# A nanobody against a bacterial dehydratase

The starting design was a nanobody of 125 residues, modelled against a largely helical face of a putative bacterial pterin-4-alpha-carbinolamine dehydratase.

Target sequence: MQTQSARLSDEEIQVRLLGISDWQLERGELQSTFSLASFPQAIFFVDAIAHIAEVEQHHPDIGIAYDKVTLRIATHSAGGITEKDFKLARRVNQLWQVLSAL

Starting nanobody: EVQLVESGGGLVQPGGSLRLSCAASGVTLDPAFVGWFRQAPGKGREFVATHYSWRKGQRTNYADSVKGRFTISRDNAGNSVYLQMNSLRAEDTAVYYCLFLYVSSDSDNEIYIYWGQGTQVTVSS

Predicted complex (target, then binder):
């Protein structure tokens, strides 16, 4: 059974953002936009993210505009950002690093 | 150590068929995601097909350019994935790479993504 993570302070958030510089805090959510080579490749990226989110039992808001994917992550039950949000963002970055290195 | 080995590439005439295979070894986890990507000269690696399974459900997705001509399948008993390629065209010429994605349920939920070395497919008369 997962325990609910505690809401992070603004200072704690800023420190952790240094480790994921491609993400920013926007309207109380971790946000990043990824550009894929095509719409089908964007759908593949989203499918992989969806699987990761299901394993974690923690889900981002996902926006798709053609070949761009925007993710927004927060812990609504905690009223802010928690460590779960940063963990999910780091896992998305691991996926992106593999795909973008091609 | 995990290794992915593609096979089945080669030279084929337009309209022909090839069957690609990818076998994973050195891993005991079942992959959640398996798929095929390809890279033509001077271009980025593009999505071709994926087989996704979750619990008792599964889904396949195809790039529009290959839909109806290519079929992805997966070995029920092992860590192998296949790509049946029919009605091949010159634009299918590329190096084809398989991808396996694993997610650890412990160890900080790390993601493990493996690519094969690639197999060349050339469609030319």

Numbering runs sequentially along each chain and follows no antibody scheme. The nanobody's CDR1, CDR2 and nearby framework covered the target's helical stretch from Pro40 to Val55, with aromatic side chains gathered around Phe44 and His51 and polar ones meeting Asp47. CDR3 reached across to the stretch from Lys87 to Val98, which offered both positive charges and hydrophobic side chains.

All structures and effects on binding here are a prediction model's estimates, and none was measured. Each candidate carried one or more substitutions in the nanobody and was compared with the parent, the best design up to that point.

## CDR3 and the Arg91 helix

The first candidate changed isoleucine 111 to tyrosine, at a CDR3 position that packed against the target's Ile52 and Arg91. The predicted call was reduced binding. No reliable pose emerged, perhaps because a long, rigid ring could not fit where a compact aliphatic side chain had been.

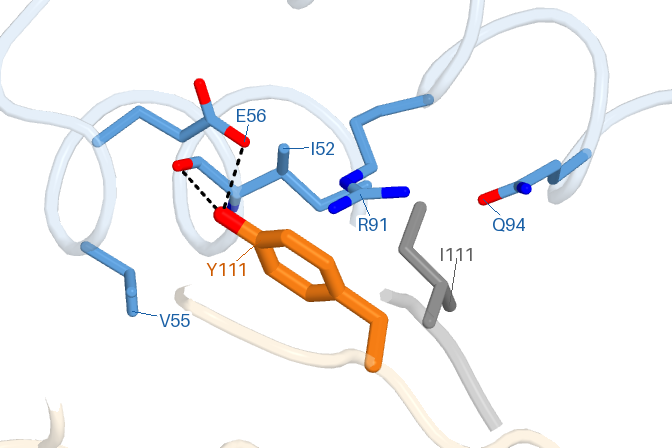
Isoleucine 111 to tyrosine near the target's Ile52 and Arg91, with the old side chain gray, the new one orange and target residues blue. Throughout, dashed lines are the polar contacts of just the one model drawn; only those that persist from model to model count as bonds in the text.

Next came asparagine 109 to arginine. The asparagine rested against the target's Glu56 and made a backbone hydrogen bond with Arg91. Applied to this binder, the substitution was predicted to be detrimental, and the complex became uncertain. Although arginine might have paired with Glu56, it also brought positive charge toward Lys87 and Arg91, a plausible source of repulsion.

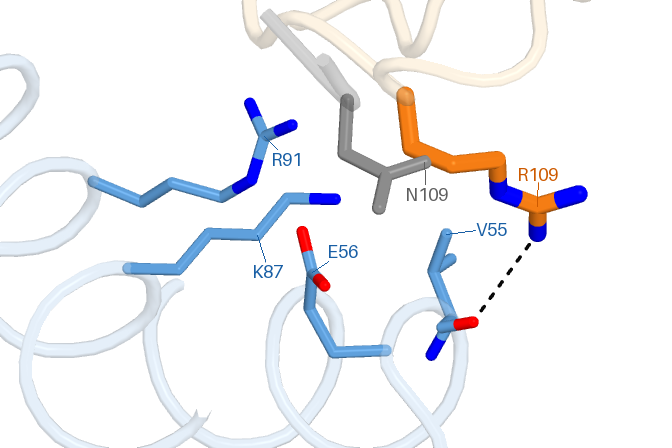
Asparagine 109 to arginine, with the target's Glu56, Lys87 and Arg91.

One candidate combined phenylalanine 33 to glutamate, valine 103 to aspartate and asparagine 109 to tryptophan. In CDR1, Phe33 lay on the target's Phe44, Asp47 and Ala48; in CDR3, Val103 touched Val55, and Asn109 met Glu56 and Arg91. This variant was dropped as a weaker predicted binder, with no dependable pose. Putting acids into hydrophobic contacts could have been costly, as could the tryptophan's bulk, but their effects could not be separated.

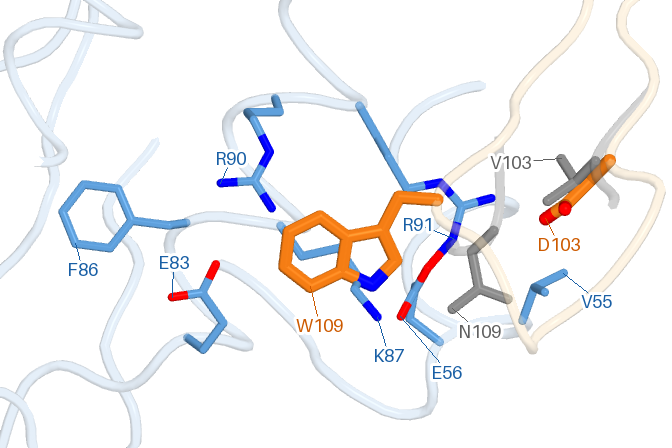
Asparagine 109 to tryptophan and valine 103 to aspartate, laid onto the parent's pose near the target's Val55, Glu56 and Arg91.

## The patch around Phe44

In CDR2, threonine 50 to lysine replaced a small residue that packed on the target's Phe44. The model suggested that this would make the binder less potent than the parent, and it could not place the variant with confidence. Despite the nearby target Asp47, a long, charged side chain probably suited this aromatic contact poorly.

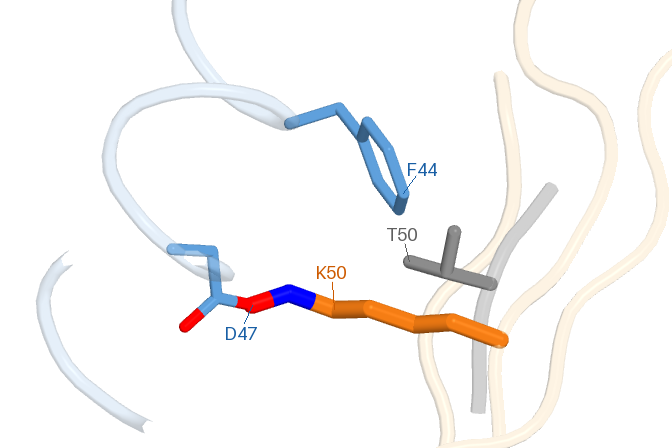
Threonine 50 to lysine, beside the target's Phe44 and Asp47.

Leucine 99 to asparagine altered a residue at the base of CDR3 that only grazed the target's Phe44. The prediction was for reduced binding, without a trustworthy pose. So faint a contact hardly explained the loss; the leucine may have supported the nanobody's own packing.

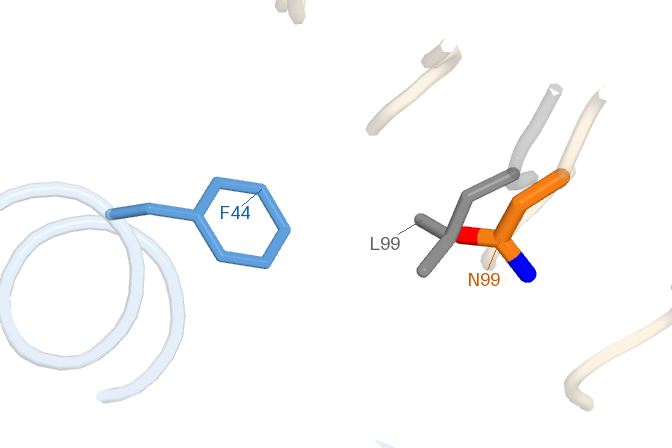
Leucine 99 to asparagine, with the target's Phe44.

Phenylalanine 33 to tryptophan enlarged the ring lying against the target's Phe44, Asp47 and Ala48. The substitution was predicted to harm binding, and no convincing complex formed. The indole likely needed more room than the helix surface allowed.

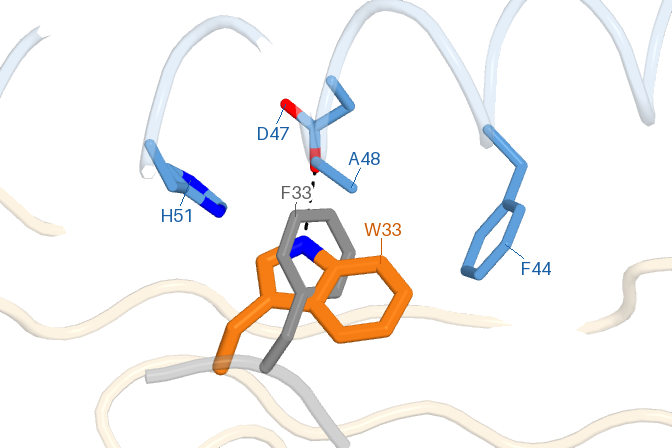
Phenylalanine 33 to tryptophan, facing the target's Phe44, Asp47, Ala48 and His51.

## Contacts with Arg91 and His51

Isoleucine 111 to valine removed one carbon from the side chain touching the target's Ile52 and Arg91. This variant was a keeper, predicted to bind far better, and became the parent. Valine retained both contacts, while the nanobody's framework Phe37 gained packing against the target's Leu102. Taken with the tyrosine result, this suggested a tight site where a smaller side chain let the surfaces settle together.

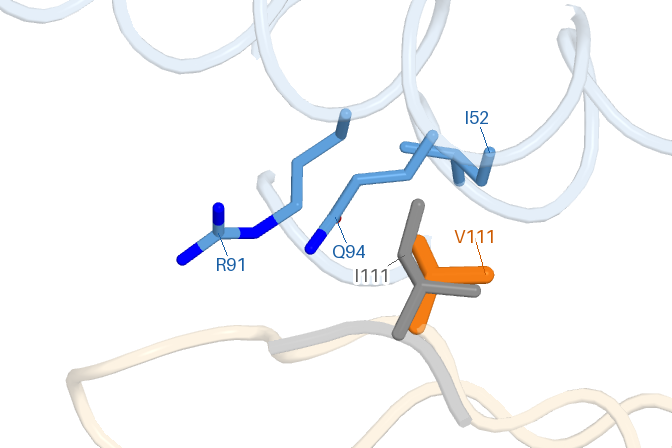
Isoleucine 111 to valine, with the target's Ile52, Arg91 and Gln94.

Tyrosine 52 to asparagine changed a CDR2 residue that both packed on the target's His51 and hydrogen bonded to it. The model indicated a far less potent binder and gave no credible pose. Asparagine can form hydrogen bonds, but it presumably lacked the reach and broad surface of the ring.

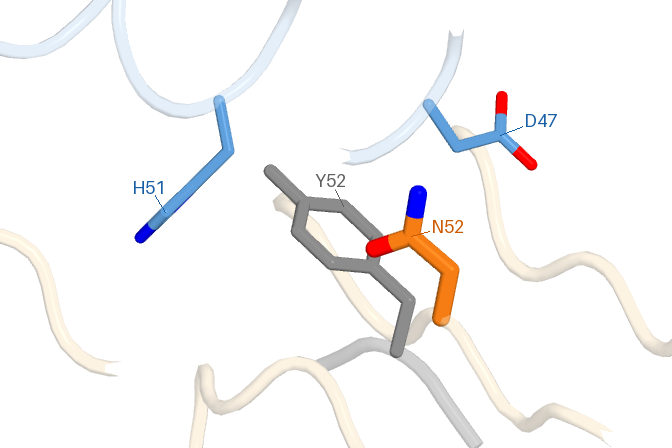
Tyrosine 52 to asparagine, near the target's Asp47 and His51.

Another candidate changed asparagine 109 to glutamate. In the current parent, the asparagine touched the target's Val55 and Glu56 and kept its backbone hydrogen bond with Arg91. The predicted call was weaker binding. Glutamate merely brushed the target's Gln94, and the nanobody's neighboring Glu110 lost a salt bridge with Arg91. Negative charge alone was apparently insufficient near this basic patch, and the longer side chain may have displaced the loop.

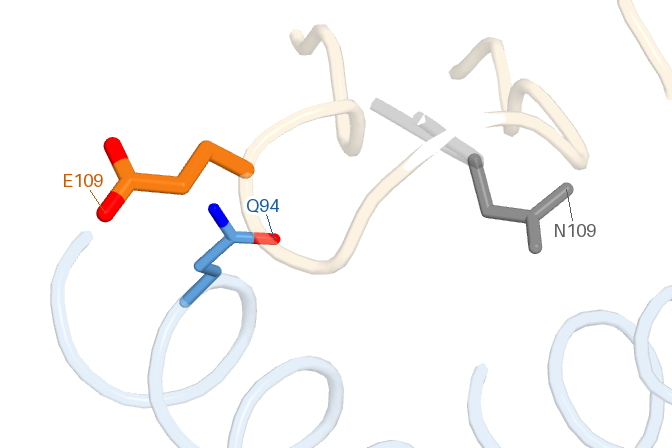
Asparagine 109 to glutamate near the target's Gln94, with the parent laid onto the new pose.

## The Asp47 helix and the CDR3 rim

Phenylalanine 33 to tyrosine added a hydroxyl to a ring that now contacted the target's His51 as well as Phe44, Asp47 and Ala48. Applied to this parent, it was predicted to be strongly detrimental, leaving the binding mode unresolved. As with tryptophan, crowding was a likely cause, possibly compounded by burial of a polar group.

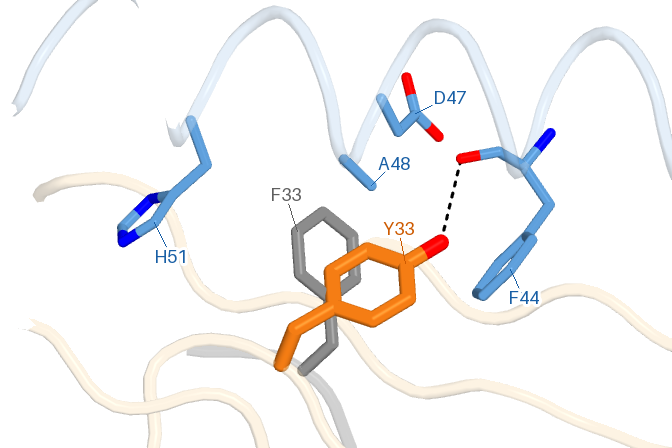
Phenylalanine 33 to tyrosine, against the target's Phe44, Asp47, Ala48 and His51.

Arginine 59 to phenylalanine replaced the CDR2 residue that formed a salt bridge with the target's Asp47. The variant was discarded, since its predicted binding was far worse. It had no reliable pose, consistent with a neutral ring being unable to stand in for the carboxylate's charged partner.

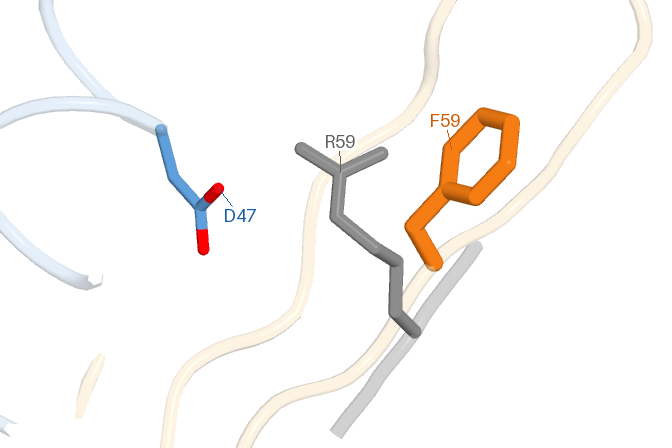
Arginine 59 to phenylalanine, opposite the target's Asp47.

A CDR3 candidate joined aspartate 108 to tyrosine, glutamate 110 to aspartate and valine 111 to glutamine. Asp108 made backbone hydrogen bonds with the target's Lys87 and Arg91, Glu110 paired with Arg91 and hydrogen bonded to Gln94, and Val111 packed on Ile52 and Arg91. Together, the changes were expected to make the binder much less potent, and the model settled on no pose. Lost charge, shortened reach or a polar group at a hydrophobic contact could each have contributed.

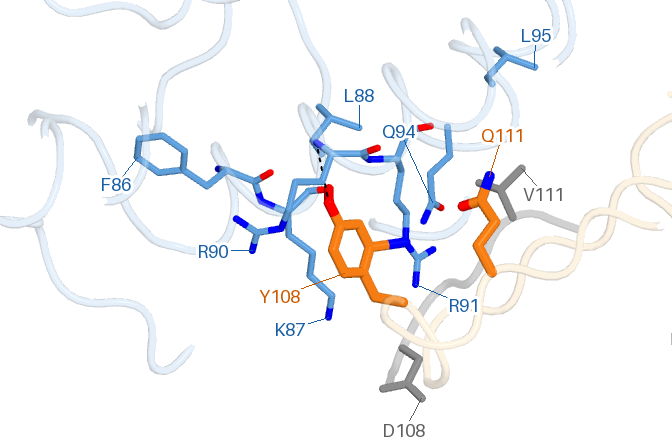
Aspartate 108 to tyrosine and valine 111 to glutamine, along the target's Lys87, Arg91 and Gln94.

In CDR1, alanine 32 to glutamine lengthened a residue that sat against the target's His51. The prediction was a large reduction in binding, with the complex poorly defined. There may have been room for little more than a methyl group.

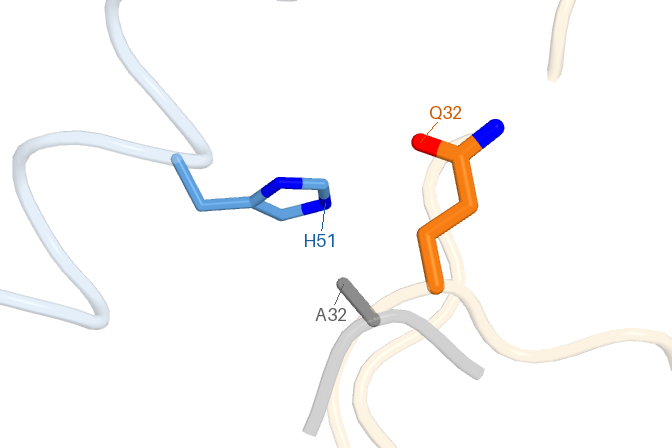
Alanine 32 to glutamine, beside the target's His51.

Serine 104 to leucine changed a CDR3 residue with only a glancing contact to the target's Val55. It was predicted to be about neutral, so the parent stayed. Leucine was just as peripheral, which probably explained the tolerance. Elsewhere, the nanobody's Val111 gained a backbone hydrogen bond with the target's Gln94, while Glu110 lost its bond to Gln94 and Asn109 left the target's Glu56.

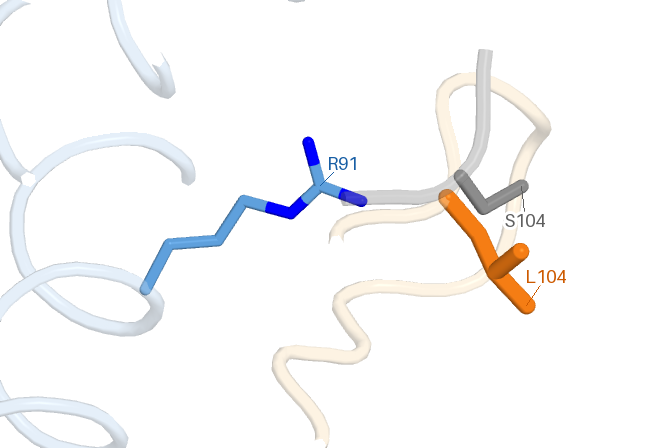
Serine 104 to leucine, with the target's Arg91.

Arginine 59 to lysine kept the positive charge at the position paired with the target's Asp47. This variant was dropped, with far worse predicted binding and no firm pose. Since both lysine and phenylalanine fared badly, the site seemed to need arginine's reach and its flat guanidinium group, which can engage both oxygens of a carboxylate.

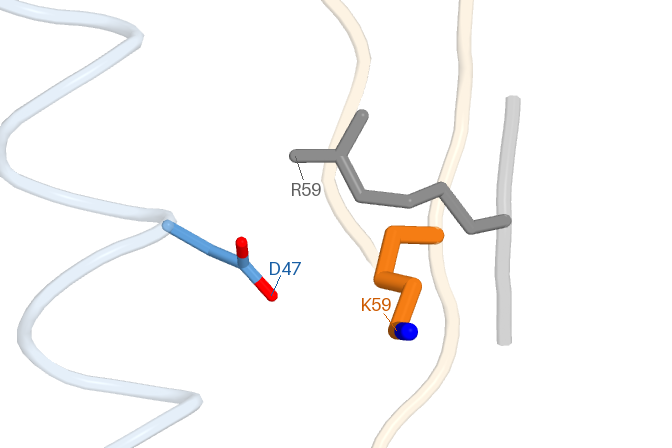
Arginine 59 to lysine, opposite the target's Asp47.

## The loops across both helices

The next candidate combined tryptophan 54 to leucine, serine 107 to threonine and asparagine 109 to aspartate. The CDR2 tryptophan packed on the target's His51, Glu54 and Val55. Ser107 made a backbone hydrogen bond with Lys87, while Asn109 touched Val55 and Glu56 and bonded to Arg91. The model suggested a more potent binder, and all three substitutions passed into the new parent.

Asp109 formed a salt bridge with the target's Arg90 and backbone hydrogen bonds with Arg91 and Gln94. Leu54 had no consistent contact, and Thr107 only skimmed Lys87. The nanobody's Tyr52 moved its hydrogen bond from His51 to Asp47, on which it also packed, and its Arg55 bonded to the target's Gln57. Its Ala32 left His51, and its Glu110 lost the bridge to Arg91. A short acid may have suited the basic patch where glutamate had not, but no candidate isolated that substitution.

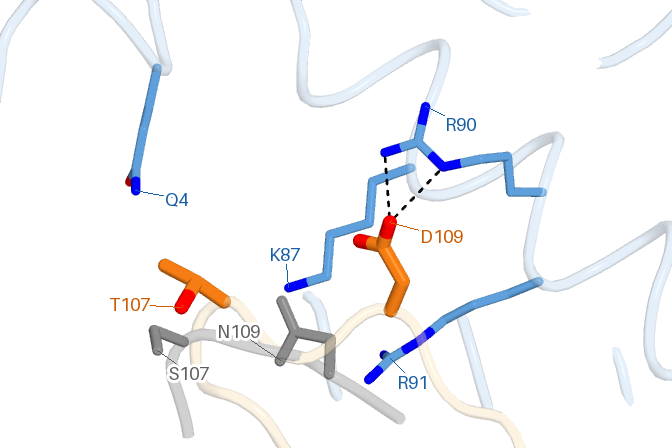
Asparagine 109 to aspartate and serine 107 to threonine near the target's Lys87, Arg90 and Arg91, with the previous parent laid onto the new pose.

Arginine 59 to histidine was then tried with aspartate 109 to glutamine and isoleucine 113 to tryptophan. Arg59 packed and paired with the target's Asp47, Asp109 engaged Arg90, Arg91 and Gln94, and Ile113 in CDR3 lay on Leu95 and Val98. The predicted call was greatly reduced binding, and the pose was uncertain. Earlier results made the loss of Arg59 a suspect, though removing the acid or crowding the hydrophobic contact might also have mattered.

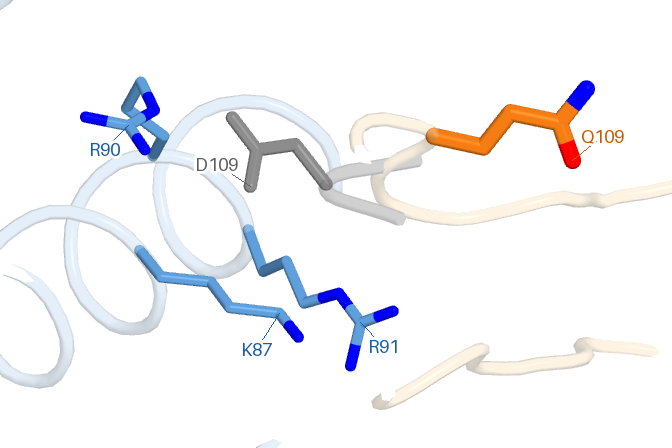
Aspartate 109 to glutamine, laid onto the parent's pose by the target's Lys87, Arg90 and Arg91.

Phenylalanine 33 to leucine put an aliphatic side chain in place of the ring touching the target's Phe44, Asp47, Ala48 and His51. Applied to this binder, it was predicted to be beneficial and was carried forward. Leucine kept Phe44, Ala48 and His51 but released Asp47, against which the nanobody's Thr50 now packed. The nanobody's Arg55 also gained a backbone hydrogen bond with the target's Glu54. Given the results with larger rings, the site probably preferred a smaller hydrophobic residue.

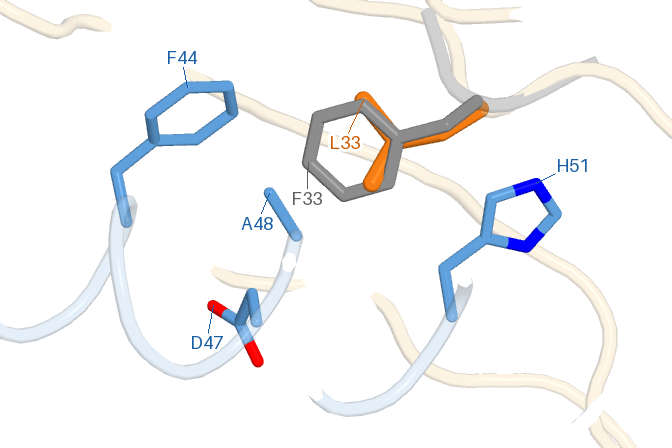
Phenylalanine 33 to leucine, with the target's Phe44, Asp47, Ala48 and His51.

## The whole interface

That candidate was the best overall, with a confidently modelled interface and far better predicted binding than the start. It carried Leu33, Leu54, Thr107, Asp109 and Val111.

Final nanobody: EVQLVESGGGLVQPGGSLRLSCAASGVTLDPALVGWFRQAPGKGREFVATHYSLRKGQRTNYADSVKGRFTISRDNAGNSVYLQMNSLRAEDTAVYYCLFLYVSSDTDDEVYIYWGQGTQVTVSS

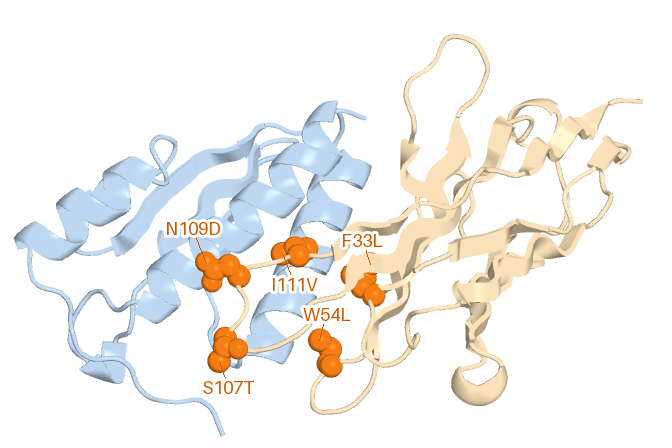
The final complex, with the target pale blue, the nanobody pale orange and the substituted side chains as orange spheres.

The predictions favored compact hydrophobic residues at the close contacts: leucine at binder position 33, against the target's Phe44, Ala48 and His51, and valine at 111, against Arg91 and Gln94. Further packing came from the binder's Phe37 and Phe47 around Phe44, its Val103 on Ile52 and Val55, and its Ile113 and Trp115 along Leu95, Val98 and Leu102, although none of these was varied alone.

At the target's Asp47, the predictions favored arginine at binder position 59, alongside tyrosine at 52 and a small residue such as threonine at 50. The basic patch around Arg90 and Arg91 appeared to suit backbone hydrogen bonds from CDR3 and a short acid at 109, though aspartate was tested only in combination.

The changes to avoid, by these predictions, were larger rings at binder positions 33 and 111, long side chains at 32, 50 and 109, asparagine at 52 or 99, and replacement of Arg59, even by lysine. The modelled surface seemed to reward close fit and well-placed charge more than added bulk.